# Side-chain swaps in a minibinder for a Carnobacterium cupin

The target is a cupin family protein from Carnobacterium: MKYFVKTEDVETQGFSWGTLQWLNEPQVTGSKVMVTGVVNLFPGEGHQRHNHEGCEEVLYVLKGTGVQSLELDTGKVEKEIEAGELIRIPAGVYHSTINNGKDPLEILAIYHYSGPEIAMKNDPDCQITAPQKN

The starting design is an 82-residue minibinder: NEAALRKELFKEFFKAMQEFVKKAGVNNTQLIIRAYMLMAKYWKKIRKVYQKHGPGSPEAKKAAEKLREEMLRELEELVRSQ

Folding the sequences together gives this model.
């Protein structure tokens, strides 16, 4: 159980469209509620349309640019996003995050509850690289 | 089926990348992310070859081997440039 975590301390979960490092989750920090990770979306790629039932999500753009969609009850919203911008995604809302830039789009992702990180770990396309320590 | 072949192709390239990262002793997260980007680049290239020639053809098999070797060379350059 850790209280201080660097991305080098955790596994990298890889997909054809990006990578995820879960820094705050039950197996790393012993977190009982919130989950926090770093996402890197490859240029011209992104995390396609999906939702998280019962789990609110917050994204904060650390570096790069992209396009965020949200399928709200009032209609679909799309907005260009950039470093320093926060996106709140209500529980169950379908959304996508696409990297329209030339460099990785780096995002801090925060989930209200554990669950989405487990679903991604169990995705058959998820390829895991363990951290290597000196 | 096509979906299964696509998954196996992705896993083959990913496994080669992981074996390289492990042997090279890469412990930098940014370098690992860039290695994944290179692997995804080559996965897209071989996917186009399979669409053109069919995944079981001799042409597709030869192209996949060549692209995998090119990917490994780029991975070596990536690590060396650090």
């Amino acid at each position: 159980m850790k209280y201080f975590v660097k991305t080098e301390d955790v596994e990298t979960q890889g997909f054809s469209w990006g990578t995820l490092q879960w820094l705050n989750e039950p197996q790393v920090t012993g977190s009982k509620v919130m989950v926090t990770g770093v996402v890197n979306l490859f240029p011209g790629e992104g995390h396609q349309r999906h939702n998280h039932e019962g789990c609110e999500e917050v994204l904060y753009v650390l570096k790069g640019t992209g396009v965020q969609s949200l399928e709200l009850d009032t209609g679909k919203v799309e907005k260009e996003i950039e470093a320093g911008e926060l996106i709140r995604i209500p529980a169950g809302v379908y959304h996508s995050t696409i990297n329209n830039g030339k460099d990785p789009l780096e995002i801090l992702a925060i989930y209200h509850y554990s669950g989405p990180e487990i679903a991604m770990k169990n995705d058959p396309d998820c390829q895991i690289t363990a951290p290597q320590k000196n | 089926n096509e979906a299964a072949l696509r998954k196996e192709l992705f896993k083959e390239f990913f496994k080669a990348m992981q074996e390289f990262v492990k042997k090279a002793g890469v412990n930098n997260t940014q370098l690992i992310i860039r290695a994944y980007m290179l692997m995804a680049k080559y996965w897209k290239k071989i996917r186009k070859v399979y669409q053109k020639h069919g995944p079981g053809s001799p042409e597709a098999k030869k192209a996949a081997e060549k692209l995998r070797e090119e990917m490994l060379r780029e991975l070596e350059e990536l690590v060396r440039s650090q």

Two binder helices and the loop between them form the interface. Helix 1 lies against target F15, S16, Q127 and I128, and the loop meets target Q132. Helix 2 runs from target T7 and E8, across a strand surface that includes T12, G14 and T19, to F42 and E45.

All structures and binding changes here are computed, not measured. Each mutant is compared with the parent sequence, meaning the best design so far. Residues belong to the binder unless assigned to the target.

## 1. V21L

Next to the parent sequence, the V21L mutant is predicted to bind about equally well. This helix 1 residue only grazes target Q132 as either valine or leucine, so the extra carbon appears to find little new surface. The swap is not kept.

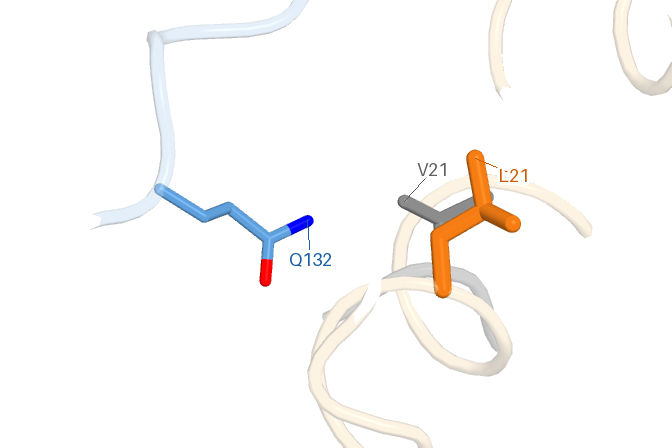
V21L near target Q132, with the old side chain in gray, the new one in orange and target residues in blue. Only one of the repeated predictions is pictured each time, with dashes for its possible hydrogen bonds; some don't hold up in repeat predictions, and the text doesn't count them.

## 2. G25L, I32N and K44V

This mutant is predicted to bind worse and is discarded. In the parent, loop residue G25 brushes target Q132, while on helix 2, I32 rests against target T12 and K44 forms a salt bridge with target E45. The swaps remove a flexible glycine, a hydrophobic side chain and a charge, but the mutant cannot be placed reliably on the target, so the cause stays uncertain.

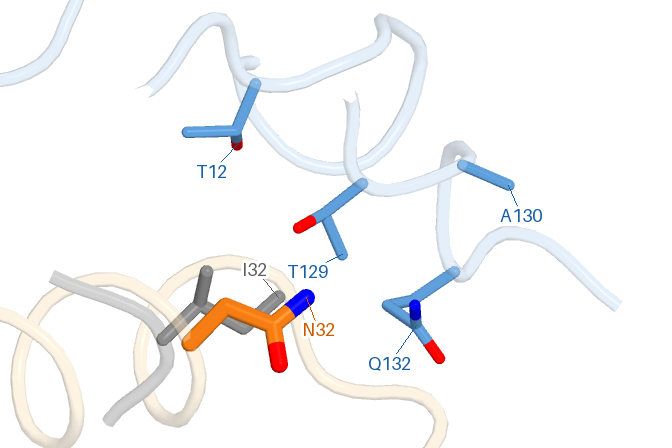
I32N with target T12, T129, A130 and Q132.

## 3. K7R

With K7R, the modelled complex seems about as tightly bound. On helix 1, lysine scarcely reaches target D125, whereas the longer arginine forms a salt bridge with it and leans on target P124. Meanwhile T29 loses contacts with target T7 and E8, which may offset the gain. The parent stands.

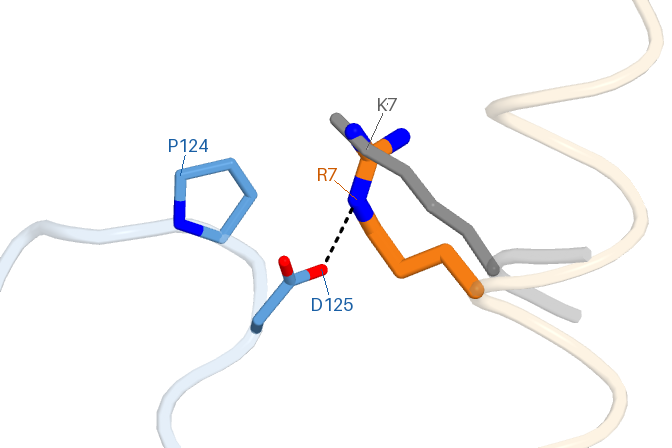
K7R beside target P124 and D125.

## 4. K11R and Q18S

Predicted binding holds steady after these helix 1 swaps. Position 11 only skims the target with either basic residue. The short serine gives up the hydrogen bond from Q18 to the backbone of target I128, which suggests that this bond contributes little. Neither swap is kept.

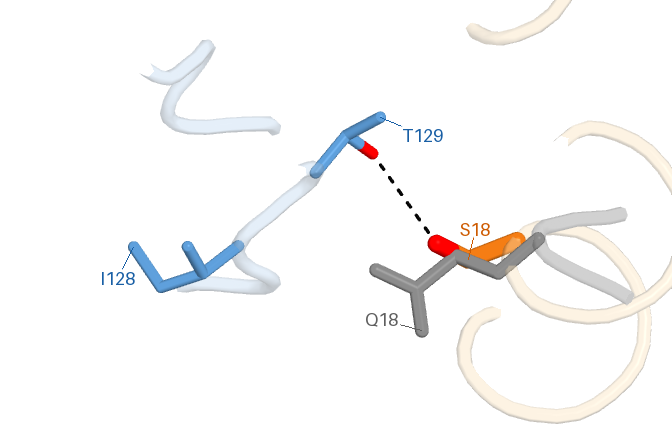
Q18S near target I128 and T129.

## 5. F10M, Y36F and A40V

In the presence of these swaps, computed binding appears largely unaffected. On helix 1, M10 keeps the phenylalanine's contact with target S16 but loses target F15. On helix 2, F36 lacks the tyrosine hydroxyl and its hydrogen bonds to target Q127 and T129, yet still covers target T12, G14, T19 and F42. V40 adds a contact with target S16. Gains and losses may cancel, and the parent is unchanged.

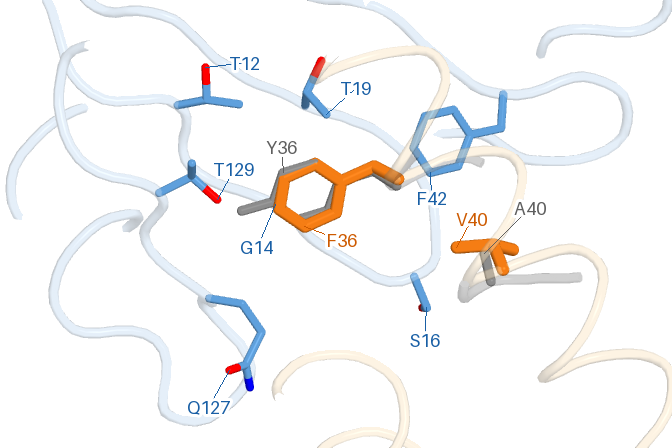
Y36F and A40V among target T12, G14, S16, T19, F42, Q127 and T129.

## 6. F10H and K22H

Carrying F10H and K22H, the binder is expected to attach more firmly. H10 leaves target F15 and S16 to hydrogen-bond with the backbone of target D125, and its own backbone bonds to target Q127. Further along helix 1, H22 loses the lysine's faint contact with target Q132. Position 10 is the likelier source of the gain, though it is not isolated. This mutant becomes the parent sequence.

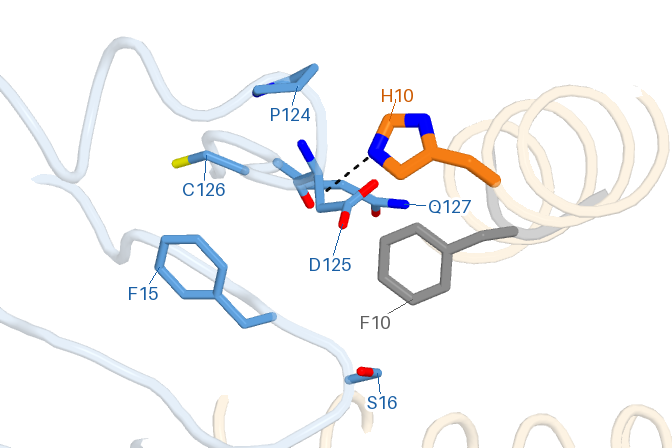
F10H with target F15, S16 and P124 through Q127.

## 7. K7R, H10W and V21L

Next to the new parent, this mutant is predicted to bind better. Tryptophan offers both a broad ring and an NH donor: W10 regains target F15 and S16 while keeping a hydrogen bond to the backbone of target D125. R7 again pairs with target D125, L21 remains marginal, and F14 gains a contact with target I128. K7R and V21L were each neutral earlier, which points toward W10 without proving it. All three carry forward.

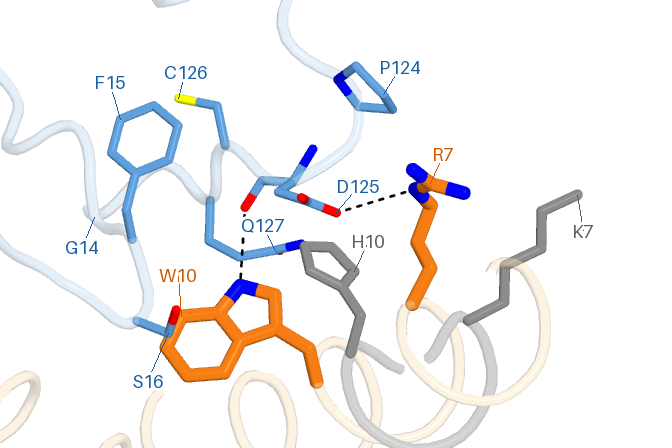
H10W and K7R with target G14 through S16 and P124 through Q127.

## 8. Q18N, F20Y and Y36F

This mutant is predicted to bind the target far better. The shorter amide of N18 hydrogen-bonds to target T129 instead of the I128 backbone. F36 keeps the ring's contacts but drops its hydrogen bonds, including the one to target T129. Position 20, on helix 1, has no lasting contact before or after. Elsewhere, L21 and H22 engage target Q132, and T29 bonds to target T7.

Removing the hydroxyl may free target T129 for N18, although the individual effects cannot be separated. All three swaps enter the parent sequence.

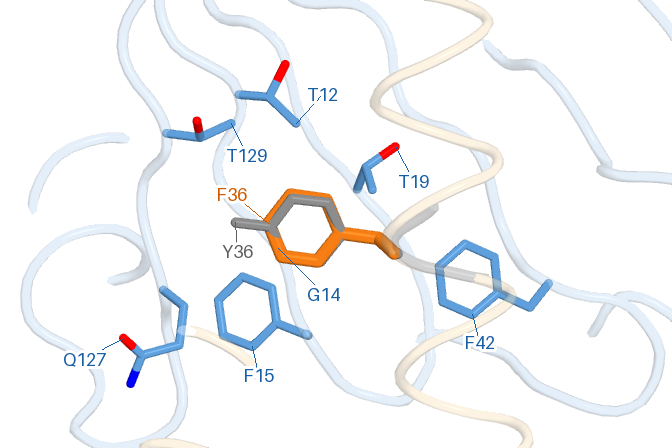
Y36F over target T12, G14, F15, T19, F42, Q127 and T129.

## 9. F14H

With F14H, the modelled complex seems more tightly bound. On helix 1, phenylalanine simply lies against target Q127, I128 and T129. Histidine keeps a flat ring there and adds hydrogen bonds to target Q127, T129 and the I128 backbone, while K11 settles against target Q127. Ring nitrogens evidently suit this polar stretch better than plain hydrocarbon. The swap is kept.

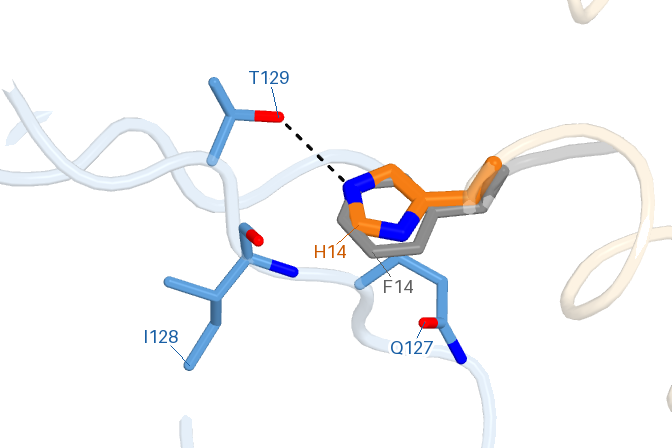
F14H against target Q127, I128 and T129.

## 10. K44R

After K44R, predicted binding holds steady. Arginine preserves the salt bridge with target E45 and adds a hydrogen bond to the backbone of target S16. The extra contact brings no evident benefit, perhaps because water competes well at the edge of the interface. The parent keeps K44.

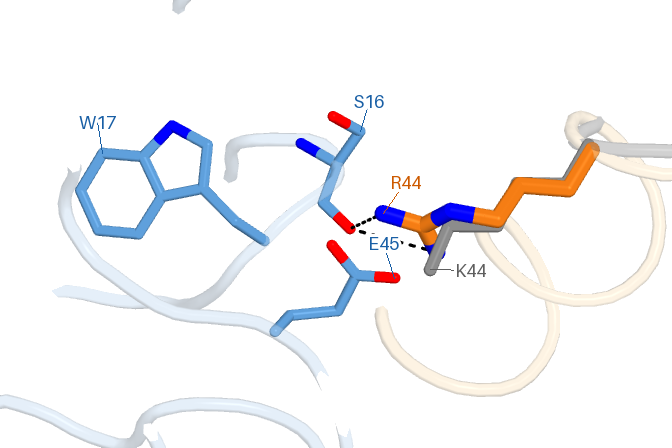
K44R near target S16, W17 and E45.

## 11. R7Q and M17K

In the presence of R7Q and M17K, computed binding appears diminished. Neutral Q7 trades the salt bridge with target D125 for a hydrogen bond to the backbone of target P124. On helix 1, K17 bonds to target T129, which methionine only brushed, while H14 loses its bonds to the side chains of target Q127 and T129. Either the lost charge or competition with H14 could be responsible. Both swaps are dropped.

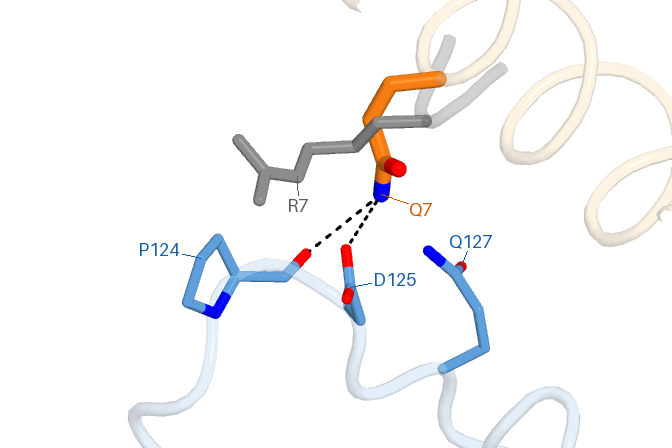
R7Q with target P124, D125 and Q127.

## 12. H14R, N27K and M37A

Carrying these swaps, the binder is expected to attach far less firmly. R14 touches target Q127 but makes none of the histidine's hydrogen bonds. In the loop, K27 reaches target N134 but loses the bond to the backbone of target Q132. On helix 2, A37 retains target F42 but falls short of target P43 and P104. L21 and H22 also lose contacts with target Q132. The penalty may be shared among these losses, and the parent stands.

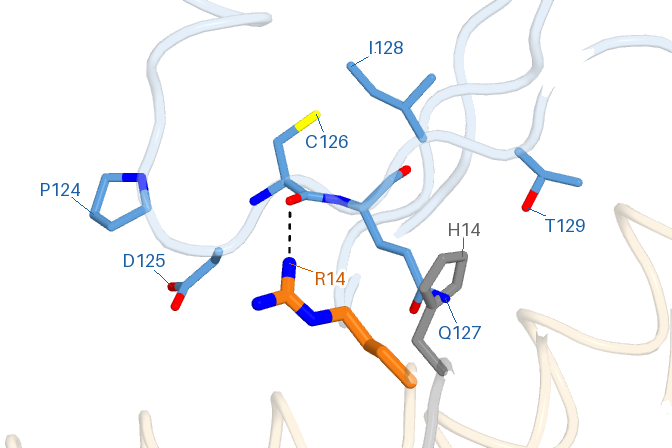
H14R alongside target P124 through T129.

## 13. N18S, T29L and F36M

Next to the parent sequence, this mutant is predicted to bind far worse. S18 loses the hydrogen bond to target T129. L29, early in helix 2, has no hydroxyl to bond with the backbone of target T7 and E8. M36 touches target G14 and T19 but leaves T12, Q127 and T129, and H14 also loses hydrogen bonds. A flexible chain probably covers this surface less well than a ring, though any of the swaps could contribute. None is kept.

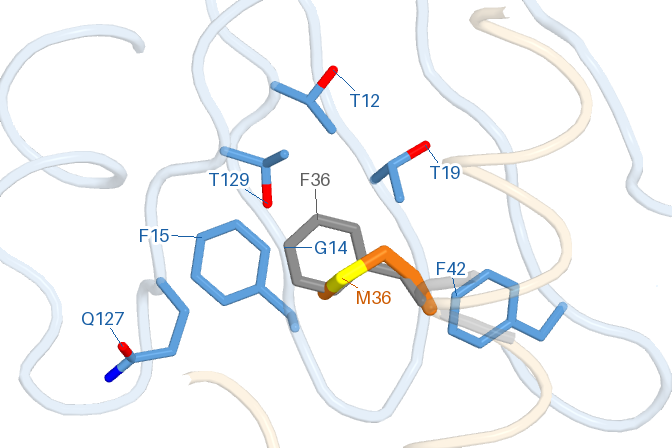
F36M with target T12, G14, F15, T19, F42, Q127 and T129.

## 14. I33A and A40R

This mutant is predicted to bind much more weakly and is discarded. On helix 2, A33 keeps the isoleucine's contact with target N40 but loses target T19. R40 adds a salt bridge with target E45 and a hydrogen bond to the backbone of target S16, yet T29 loses its backbone partners at target T7 and E8. A gap at 33 or crowding at 40 may shift the helix enough to outweigh the new bonds.

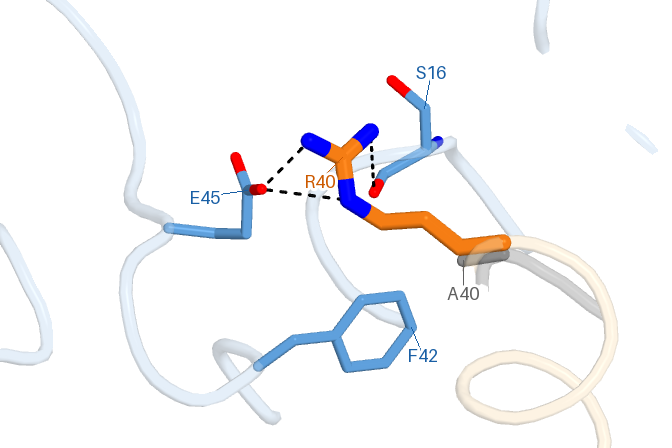
A40R with target S16, F42 and E45.

## 15. W10N

With W10N, the modelled complex seems more loosely bound. The small asparagine only grazes target Q127, losing target F15, S16 and the hydrogen bond to the D125 backbone. W43 picks up contacts with target F15 and Q127 but apparently cannot compensate. Since histidine served here earlier, lost size and reach are likelier causes than polarity. W10 stays.

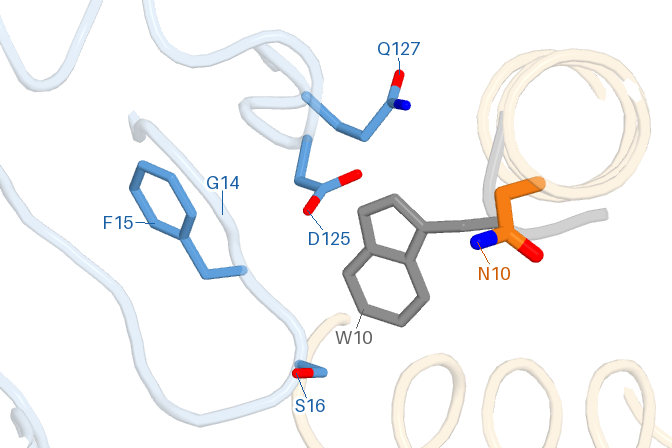
W10N near target G14, F15, S16, D125 and Q127.

## 16. M37R

After M37R, predicted binding is about level with the parent. Arginine still lies along target F42 and P43, though it loses target P104, and W10 loses a contact with target Q127. The hydrocarbon stem of arginine can probably stand in for methionine. The swap is not adopted.

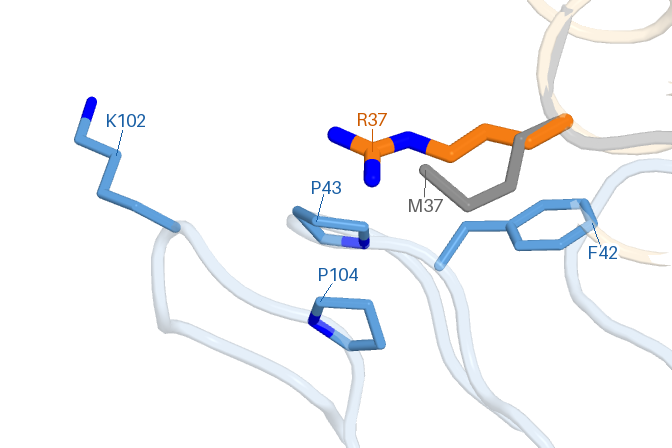
M37R with target F42, P43, K102 and P104.

## 17. K44N

In the presence of K44N, computed binding appears unaffected. Short, neutral asparagine hardly reaches target E45, so the salt bridge disappears. Together with K44R, this suggests that the charge pair adds little. The parent keeps its lysine.

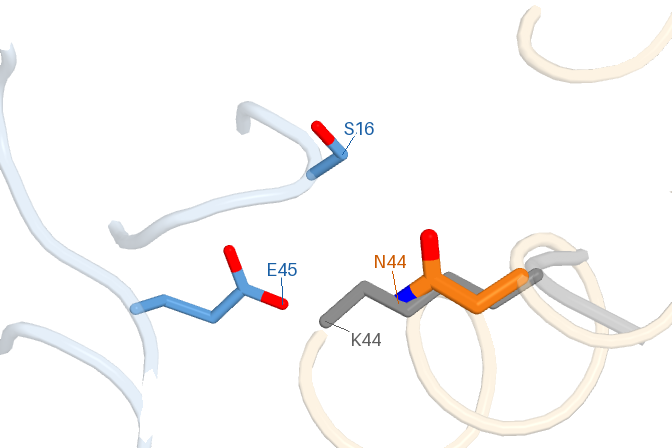
K44N near target S16 and E45.

## 18. R7F

Carrying R7F, the binder is expected to attach less firmly. Phenylalanine rests on target P124 and D125 but cannot form a salt bridge, and L21, H22 and V26 lose contacts with target Q132. Both uncharged replacements at position 7 occur in weaker mutants, while lysine and arginine were comparable, so positive charge probably matters here. R7 stays.

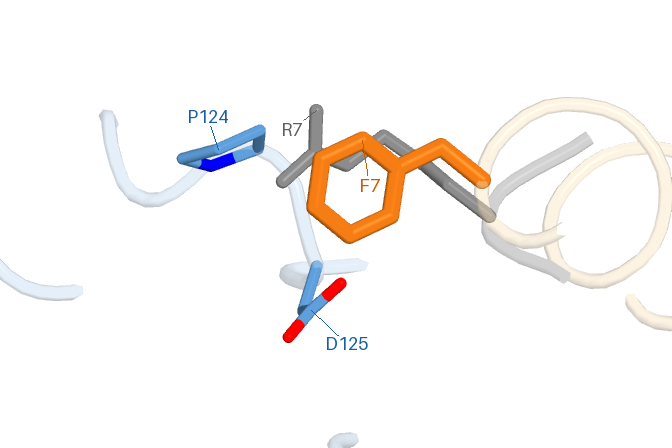
R7F beside target P124 and D125.

## The resulting design

The best design is mutant 9, which carries K7R, F10W, F14H, Q18N, F20Y, V21L, K22H and Y36F relative to the start: NEAALRRELWKEFHKAMNEYLHKAGVNNTQLIIRAFMLMAKYWKKIRKVYQKHGPGSPEAKKAAEKLREEMLRELEELVRSQ

It is predicted to bind far better than the starting design, and its interface is modelled with confidence.

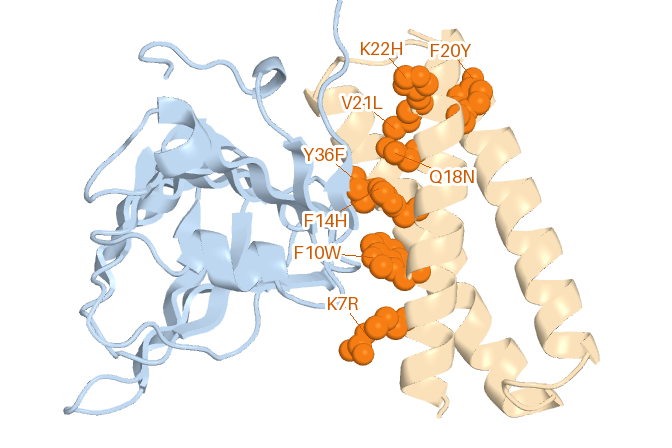
The whole final complex, with the target pale blue, the binder pale orange and side chains that differ from the start as orange spheres.

## What this target wants

On helix 1, the predictions favor side chains matched to the polar stretch from target D125 to T129. Single swaps support a positive charge at 7, a large ring such as tryptophan at 10, and histidine at 14. Asparagine at 18 supplies a further hydrogen bond, and the residues around the loop gather on target Q132.

On helix 2, the favored arrangement is phenylalanine at 36 over the strand surface, isoleucines at 32 and 33, a hydrogen-bonding threonine at 29 and a small residue at 40. These preferences, like that at 18, come from combined swaps and are less certain. Position 37 accepts either methionine or arginine, and 44 tolerates loss of its charge.

The predictions argue against shrinking position 10, removing the charge at 7 or disturbing the hydrogen bonds of H14. They also discourage trading the close fit of helix 2 for extra bonds to target S16 and E45, where added contacts bring no computed gain.